# Fitting a helical minibinder to HypC

On the surface of HypC, a hydrogenase formation protein from Vibrio, strands and neighbouring loops bring hydrophobic side chains together with histidines. A 94-residue minibinder covers this patch with its second and third helices. All structures and binding outcomes here are computed, and only experiments could confirm them.

Target sequence: MCLCIPSCVIEVRPDTQTALVETMGVVKEVSTHLIAEPVHVGEHLLIHVGFAISKIDQEEARKSLETYQKLMDEIDPEQAWIG

Starting binder: PSEREIKRVIREAENYIRRTFRAIDKLKDEEDKRWYRDIFNRVRKLFYEEEDLLLNGELSPKEIERHFSLLKGIRSFAVEPLKEILFIIKLENQ

Folding the sequences together gives this model.
């Protein structure tokens, strides 16, 4: 099953169509090439394989992160997914 | 990157994108089908834009590196959804 990771935008880099996003304290650079609308700091994105695939509202991001965290809690902590 | 490697990665990315669309068409769940089609229509559009720039554009060496890196990202992106879709198809046919 695909686990799309919800992330919060902390910096936008329009010249390269990338953004810095943060999930559970981890910061990553992701491509925004697949999102047509401008991306803003504070918005939430679904991330898959280094690409943002959609914007999601804050409530959807919270629910998606809760689901992700429950899965991580049920998996062996030494084998938990990040990212 | 060499012209030969650029063309190879273009062909690989195109192949994976095409295979992914074929797999999407086999999905039974219409919501899954619509979701993957929306994503891969956007991926395919981006791929064609990058292909055109790399083959026909007048790019500086830095621009070639940047666009080739993005092309490799497109190839990598196409692989994982294809695996996911094939797994879903297997479950739907049980």
């Amino acid at each position: 099953m695909c686990l799309c990771i919800p992330s919060c935008v902390i910096e936008v880099r329009p010249d390269t169509q990338t953004a810095l996003v943060e999930t559970m304290g981890v910061v990553k650079e992701v491509s925004t090439h697949l999102i047509a609308e401008p991306v803003h700091v504070g918005e939430h994105l679904l991330i898959h394989v280094g690409f943002a695939i959609s914007k999601i509202d804050q409530e959807e991001a919270r629910k998606s992160l809760e689901t992700y965290q429950k899965l991580m809690d049920e998996i062996d902590p030494e084998q938990a997914w990040i990212g | 990157p060499s012209e030969r490697e650029i063309k190879r990665v273009i062909r690989e990315a195109e192949n994976y994108i095409r295979r992914t669309f074929r797999a999407i068409d086999k999905l039974k769940d219409e919501e899954d089908k619509r979701w993957y089609r929306d994503i891969f229509n956007r991926v395919r559009k981006l791929f064609y834009e990058e292909e055109d720039l790399l083959l026909n554009g007048e790019l500086s060496p830095k621009e070639i590196e940047r666009h080739f890196s993005l092309l490799k990202g497109i190839r990598s992106f196409a692989v994982e959804p294809l695996k996911e879709i094939l797994f879903i198809i297997k479950l739907e046919n049980q």

Each variant makes substitutions in the current lead, the best binder so far, and is compared with it. The starting design is the first lead.

## The hydrophobic patch and its rim

Binder Val43 rests against target Leu34, and binder Glu84 against target Cys2. Would a variant with Val43 to Pro and Glu84 to Phe bind better or worse than the current lead?

Prediction: Worse. No reliable bound arrangement emerges. Proline lacks the backbone hydrogen a helix needs and may distort helix 2, though either substitution could be responsible.

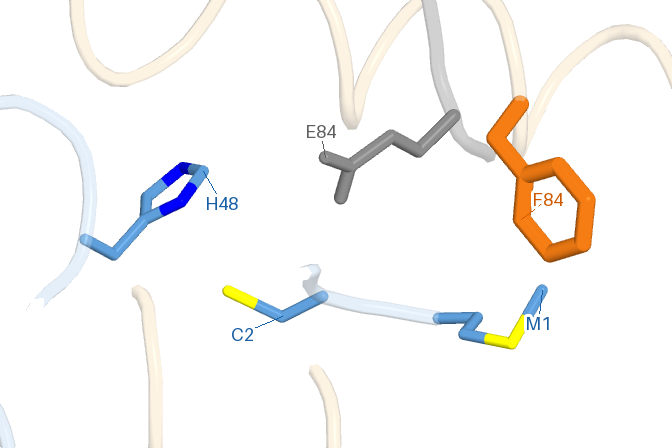
Glu84 to Phe near target Met1, Cys2 and His48, with the old side chain gray, the new one orange and target residues blue. Each close-up shows one of several predicted models, with close polar atoms joined by dashes; some don't hold up in repeat predictions, and the text doesn't count them.

Binder Trp35 covers target Ile53, while binder Leu70 sits against target His33 and Phe51. Should Trp35 to Ile with Leu70 to Val be considered a gain-of-binding variant?

Prediction: No, it is expected to lose binding. The binder's placement becomes uncertain. Both replacements are smaller and branch close to the backbone, which may cost reach and helix stability.

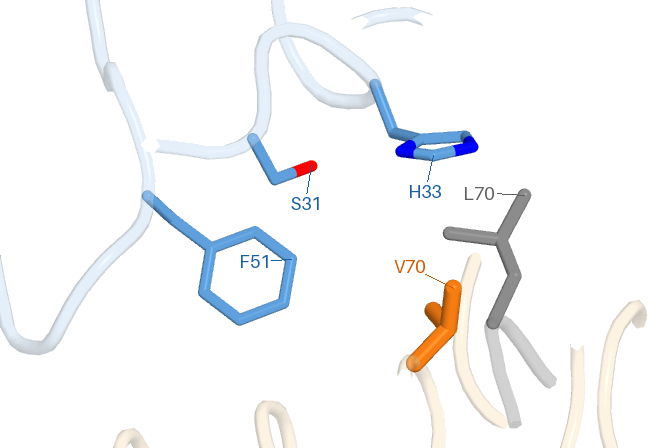
Leu70 to Val, with target Ser31, His33 and Phe51.

## Around target His48

On helix 3, binder Pro81 grazes target His48, and binder Glu84 still meets target Cys2. Is complex formation favoured or disfavoured by Pro81 to Arg with Glu84 to Phe?

Prediction: Neither; modelled formation is about the same. Arg81 lies against target His48 and hydrogen-bonds to it, Phe84 contacts target Met1 and Leu3, and binder Tyr36 gains a hydrogen bond to the target's Met1 backbone. The contacts do not explain why no benefit follows.

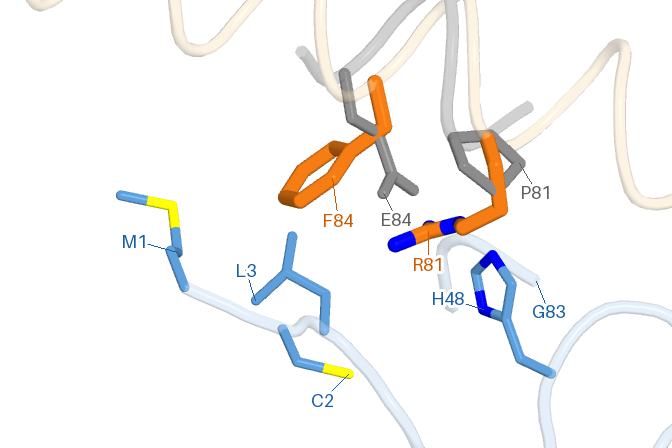
Glu84 to Phe and Pro81 to Arg, with target Met1, Cys2, Leu3, His48 and Gly83.

Binder Arg66 only brushes target Thr16, much as binder Pro81 does target His48. If we swap in Arg66 to Gln and Pro81 to Asn, does the binder hold on any differently?

Prediction: Yes, it is predicted to hold on far better, and this variant becomes the current lead. Asn81 and binder Glu84 now hydrogen-bond to target His48, while Gln66 skims target Asp15 and Thr16. Removing proline may relax helix 3, and a short amide may suit the histidine. Arg81 bonded there without an overall gain, so the bond alone is probably not the explanation.

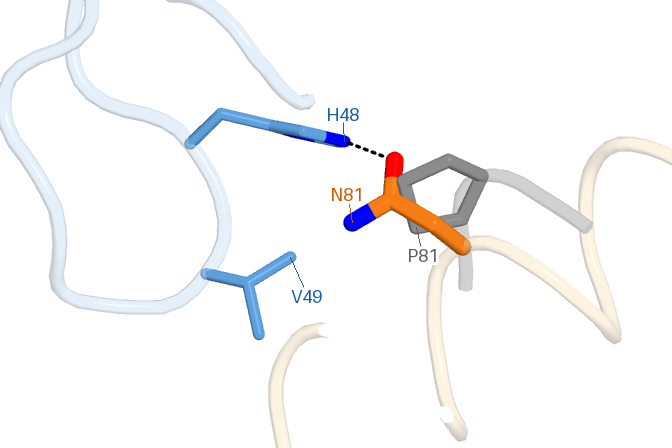
Pro81 to Asn, with target His48 and Val49.

## The target's N-terminus and outer loops

In the current lead, binder Trp35 contacts target Cys4 and Ile53, and binder Ile39 just reaches target Ile53. Does Trp35 to Glu with Ile39 to Val cost us anything in binding?

Prediction: No, it gains predicted binding, and both substitutions carry forward. Glu35 hydrogen-bonds to the backbone of target Met1, and Val39 nestles against that methionine. Together they plausibly match the target's chain end, which offers a polar backbone beside a greasy side chain.

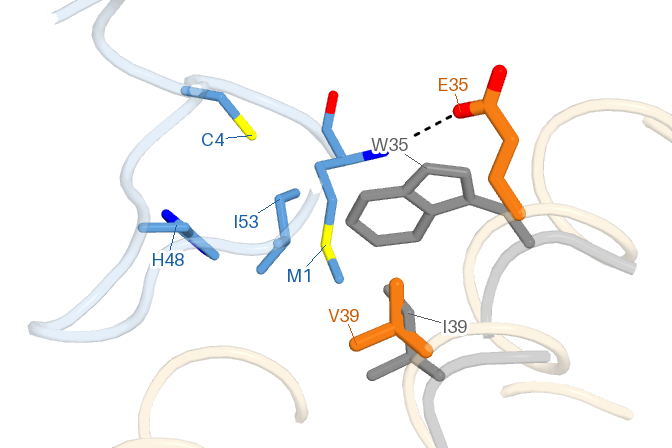
Trp35 to Glu and Ile39 to Val, with target Met1, Cys4, His48 and Ile53.

Binder Glu35 now bonds to target Met1, while binder Ile74 lightly touches target Phe51. How does Glu35 to Gln with Ile74 to Arg look for binding?

Prediction: Poor; computed binding deteriorates sharply. There is no dependable model of the complex. Glutamine may lose an attraction to the target's amino terminus, and arginine may push a charge into hydrophobic surroundings.

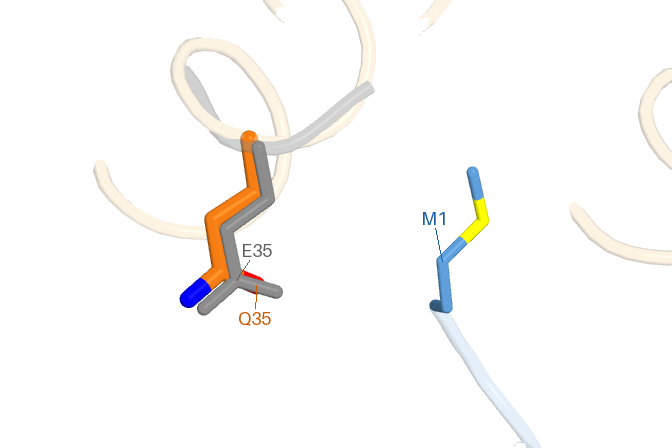
Glu35 to Gln beside target Met1, with the variant overlaid on the earlier design's pose.

Binder Asn41 has no lasting contact with the target, and binder Gln66 now leans on target Thr16. Would Asn41 to Asp with Gln66 to Arg bind better or worse than the current lead?

Prediction: Neither; it is expected to bind about as well, so the lead stays. Asp41 also finds no steady partner, and Arg66 keeps the contact with target Thr16. That arginine can return suggests Asn81 supplied most of the earlier gain.

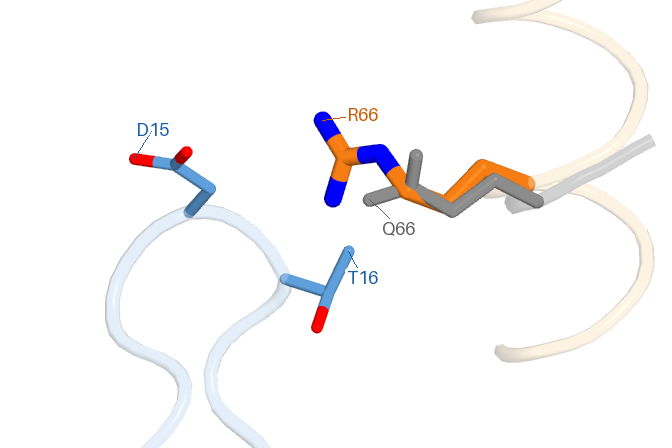
Gln66 to Arg, with target Asp15 and Thr16.

## Across target Leu34, Val49 and Phe51

Binder Val43 meets target Leu34, and binder Glu80 lies along target Val49. Should Val43 to Thr with Glu80 to Trp count as a gain-of-binding variant?

Prediction: No, it loses modelled binding. Trp80 still contacts target Val49, but Thr43 only grazes target Leu34, which binder Phe77 now reaches. Threonine trades a methyl for a hydroxyl, probably a poorer neighbour for leucine, although the bulky tryptophan may contribute.

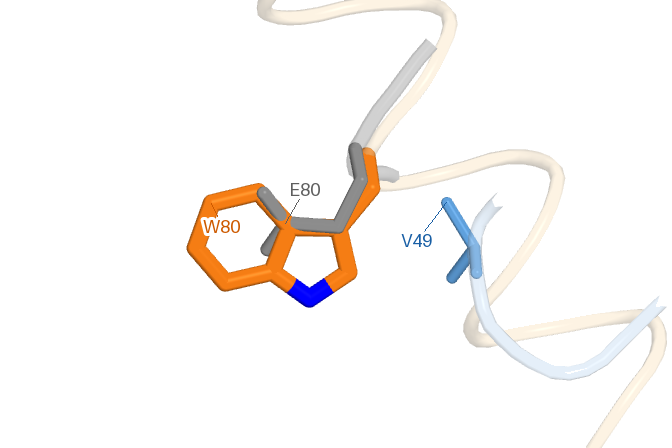
Glu80 to Trp, with target Val49.

Binder Leu46 contacts target His33 and Leu34, while binder Phe77 spans target His48, Val49, Phe51 and Ile53. Is complex formation favoured or disfavoured by Leu46 to Tyr with Phe77 to Tyr?

Prediction: Strongly disfavoured in the model. Tyr46 keeps leucine's partners and hydrogen-bonds to target His33. Tyr77 bonds to target His48 but leaves target Ile53. Meanwhile, binder Asn81 loses its bond to target His48, and binder Leu70 parts from target Phe51. The new hydrogen bonds seem to come at the expense of a better existing fit, and another, from binder Asp32 to the target's Met1 backbone, does not compensate.

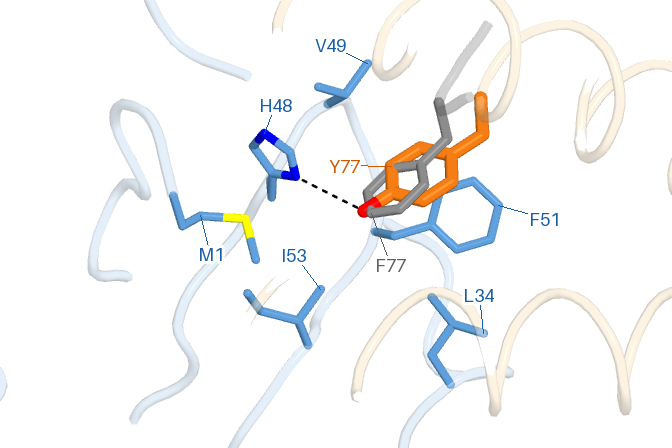
Phe77 to Tyr, with target Met1, Leu34, His48, Val49, Phe51 and Ile53.

Binder Tyr36 rests on target Met1, and binder Leu70 on target His33 and Phe51. If we swap in Tyr36 to Gly and Leu70 to His, does the binder hold on any differently?

Prediction: Yes, its predicted hold is far weaker. It finds no convincing position on the target. Glycine removes the side chain and may loosen helix 2, while histidine brings polarity to a contact that leucine keeps greasy.

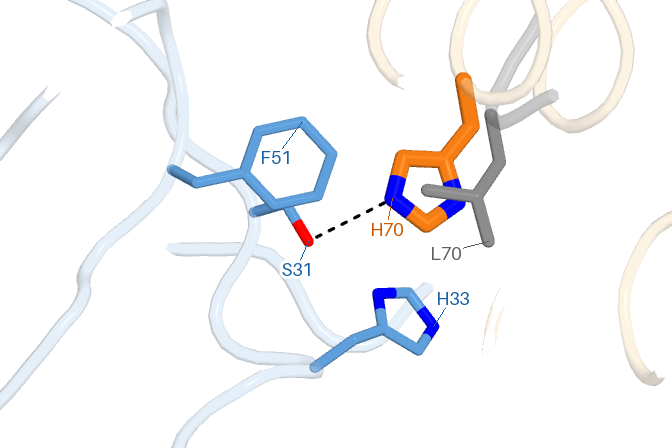
Leu70 to His, with target Ser31, His33 and Phe51.

Binder Val43 sits against target Leu34, with binder Ile74 at the fringe of target Phe51. Does Val43 to Glu with Ile74 to Met cost us anything?

Prediction: Yes, much of the computed binding is lost. The complex is too uncertain to assign contacts, but burying a carboxylate against leucine is a likely penalty.

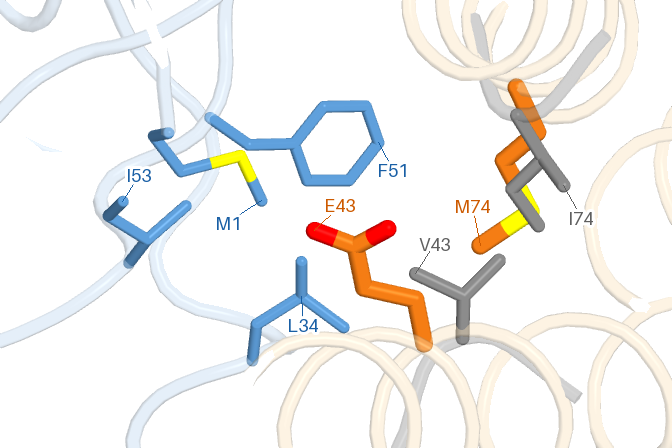
Val43 to Glu and Ile74 to Met, overlaid on the earlier design's pose, with target Met1, Leu34, Phe51 and Ile53.

## From target Met1 to the strands

Binder Tyr36 covers target Met1, and binder Glu84 hydrogen-bonds to target His48. How does Tyr36 to His with Glu84 to Gln look for binding?

Prediction: Poor; modelled binding declines. His36 has no steady target contact, and Gln84 merely brushes target Cys2 and His48. Lost packing and a lost hydrogen bond could both matter, since an amide is a weaker acceptor than a carboxylate.

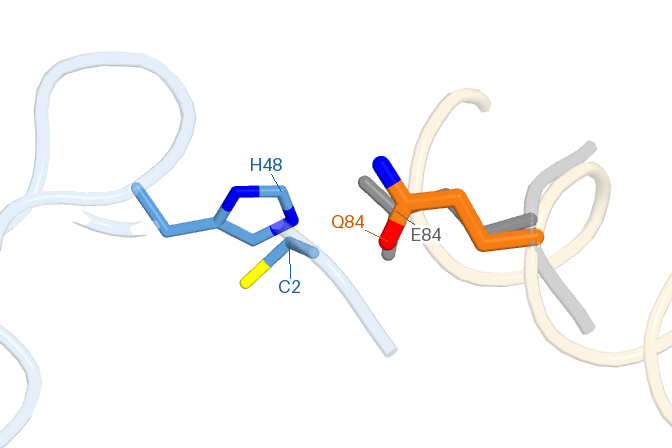
Glu84 to Gln, with target Cys2 and His48.

Binder Tyr36 meets target Met1, while binder Phe77 sits among target His48, Val49, Phe51 and Ile53. Would Tyr36 to Met with Phe77 to Tyr bind better or worse than the current lead?

Prediction: It is expected to bind worse. Both replacements keep those contacts, yet binder Asn81 again loses its bond to target His48. The added hydroxyl may disturb the polar arrangement around that histidine.

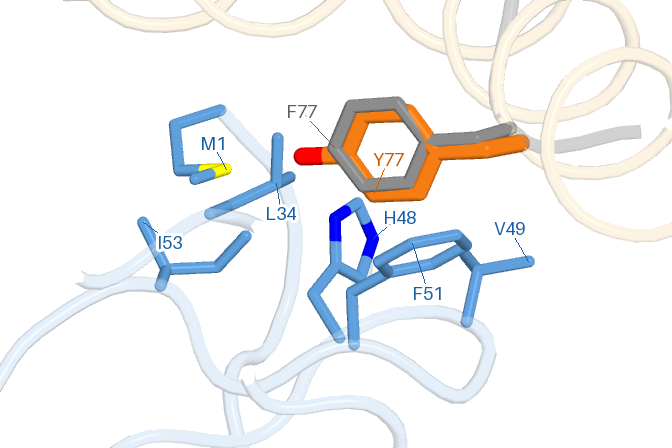
Phe77 to Tyr among target Met1, Leu34, His48, Val49, Phe51 and Ile53.

Binder Val43 touches target Leu34, beside the strand surface under binder Phe77. Is Val43 to Ala with Phe77 to Tyr a gain-of-binding variant?

Prediction: No, the predicted loss is large. Ala43 scarcely reaches target Leu34. Tyr77 adds that leucine to phenylalanine's partners, but the bond from binder Asn81 to target His48 disappears, as in each Tyr77 variant. A gap left by alanine may compound the damage.

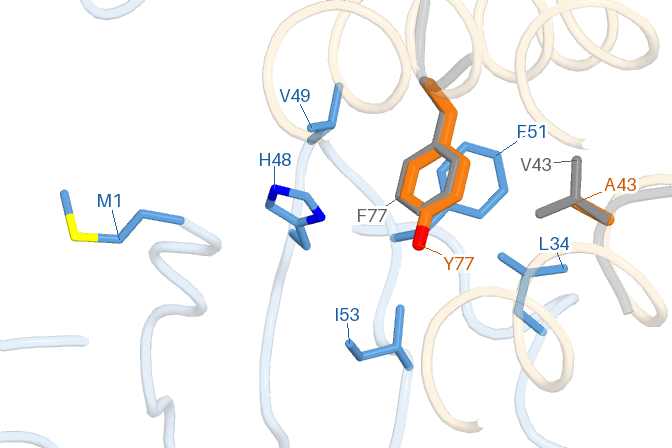
Phe77 to Tyr and Val43 to Ala, with target Met1, Leu34, His48, Val49, Phe51 and Ile53.

The ring of binder Tyr36 lies on target Met1, and that of binder Phe77 reaches from target His48 to Ile53. Is complex formation favoured or disfavoured by Tyr36 to Lys with Phe77 to Leu?

Prediction: Disfavoured, as modelled. Lys36 makes only glancing contact with target Met1. Leu77 retains target His48, Val49 and Phe51 but misses Ile53, suggesting that size matters here as well as hydrophobicity.

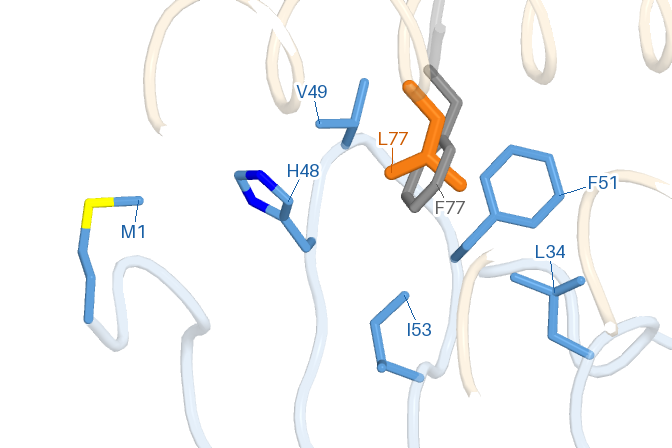
Phe77 to Leu, with target Met1, Leu34, His48, Val49, Phe51 and Ile53.

## The leucines facing target His33

Binder Leu46 bridges target His33 and Leu34, and binder Glu84 bonds to target His48. If we swap in Leu46 to Val and Glu84 to Lys, does the binder hold on any differently?

Prediction: Yes, it loses much of its computed hold. Val46 reaches only target His33, and Lys84 touches target His48 without a hydrogen bond. The shorter side chain and the reversed charge may each contribute.

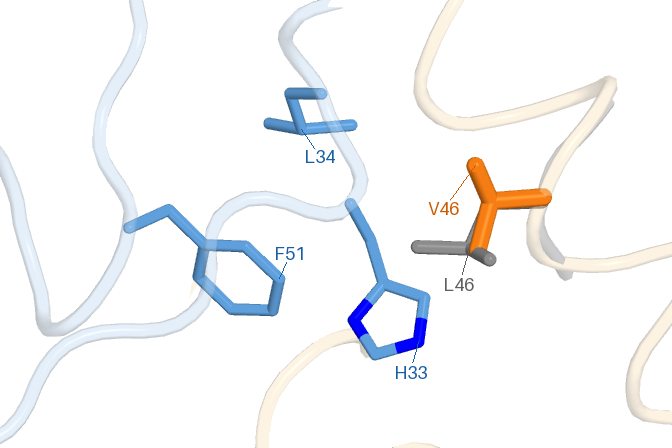
Leu46 to Val, with target His33, Leu34 and Phe51.

Binder Leu70 contacts target His33 and shares target Phe51 with binder Phe77, which also covers target His48, Val49 and Ile53. Does Leu70 to Met with Phe77 to Arg cost us anything?

Prediction: Yes, expected binding falls steeply. No trustworthy binding geometry remains. Arginine probably places a charge where the target offers mostly hydrocarbon.

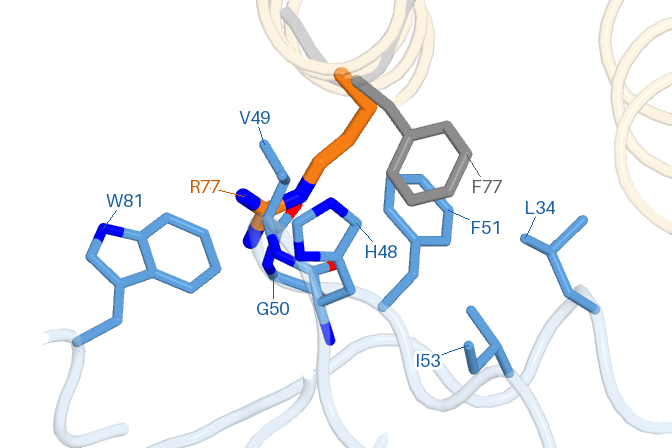
Phe77 to Arg, overlaid on the earlier design's pose, with target Leu34, His48, Val49, Gly50, Phe51, Ile53 and Trp81.

Binder Glu35 bonds to the target's Met1 backbone, and binder Leu70 rests against target His33 and Phe51. How does Glu35 to Val with Leu70 to Met look for binding?

Prediction: Poor; predicted binding weakens. Met70 keeps leucine's partners, whereas Val35 hardly touches target Met1 and its side chain cannot hydrogen-bond. That missing bond is the most visible explanation, though methionine's flexibility could also carry a cost.

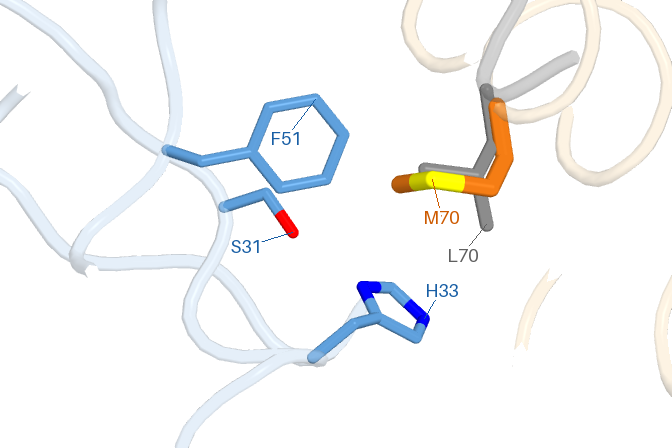
Leu70 to Met, with target Ser31, His33 and Phe51.

## What HypC wants from a binder

The best design carries Trp35 to Glu, Ile39 to Val, Arg66 to Gln and Pro81 to Asn. It is predicted to bind far better than the starting design, with a confidently modelled interface.

Final binder: PSEREIKRVIREAENYIRRTFRAIDKLKDEEDKREYRDVFNRVRKLFYEEEDLLLNGELSPKEIEQHFSLLKGIRSFAVENLKEILFIIKLENQ

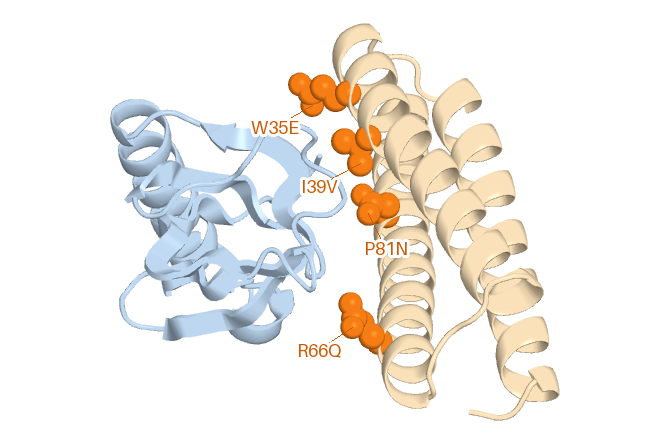
The final complex, with the target pale blue, the binder pale orange and side chains that differ from the start as orange spheres.

The predictions favour a hydrophobic centre. Binder Phe77 spans target His48, Val49, Phe51 and Ile53, while binder Val43, Leu46 and Leu70 together cover target His33, Leu34 and Phe51.

Around it, they favour well-placed polar groups. Binder Asn81 and Glu84 offer target His48 an amide and a carboxylate. Binder Glu35 bonds to the backbone of target Met1, with binder Tyr36 and Val39 packed against that residue. Binder Arg42 bonds to the target backbone at Leu34 and Ile53 in both the starting and final designs, although no variant tests it. At the edge, binder Glu80 rests on target Val49, and binder positions 41 and 66 appear tolerant.

Because substitutions come in pairs, lessons about single positions remain inferences. Still, the predictions argue against proline in the contact helices, against smaller, polar or charged side chains in the hydrophobic centre, and against new hydrogen bonds that displace the existing fit around target His48.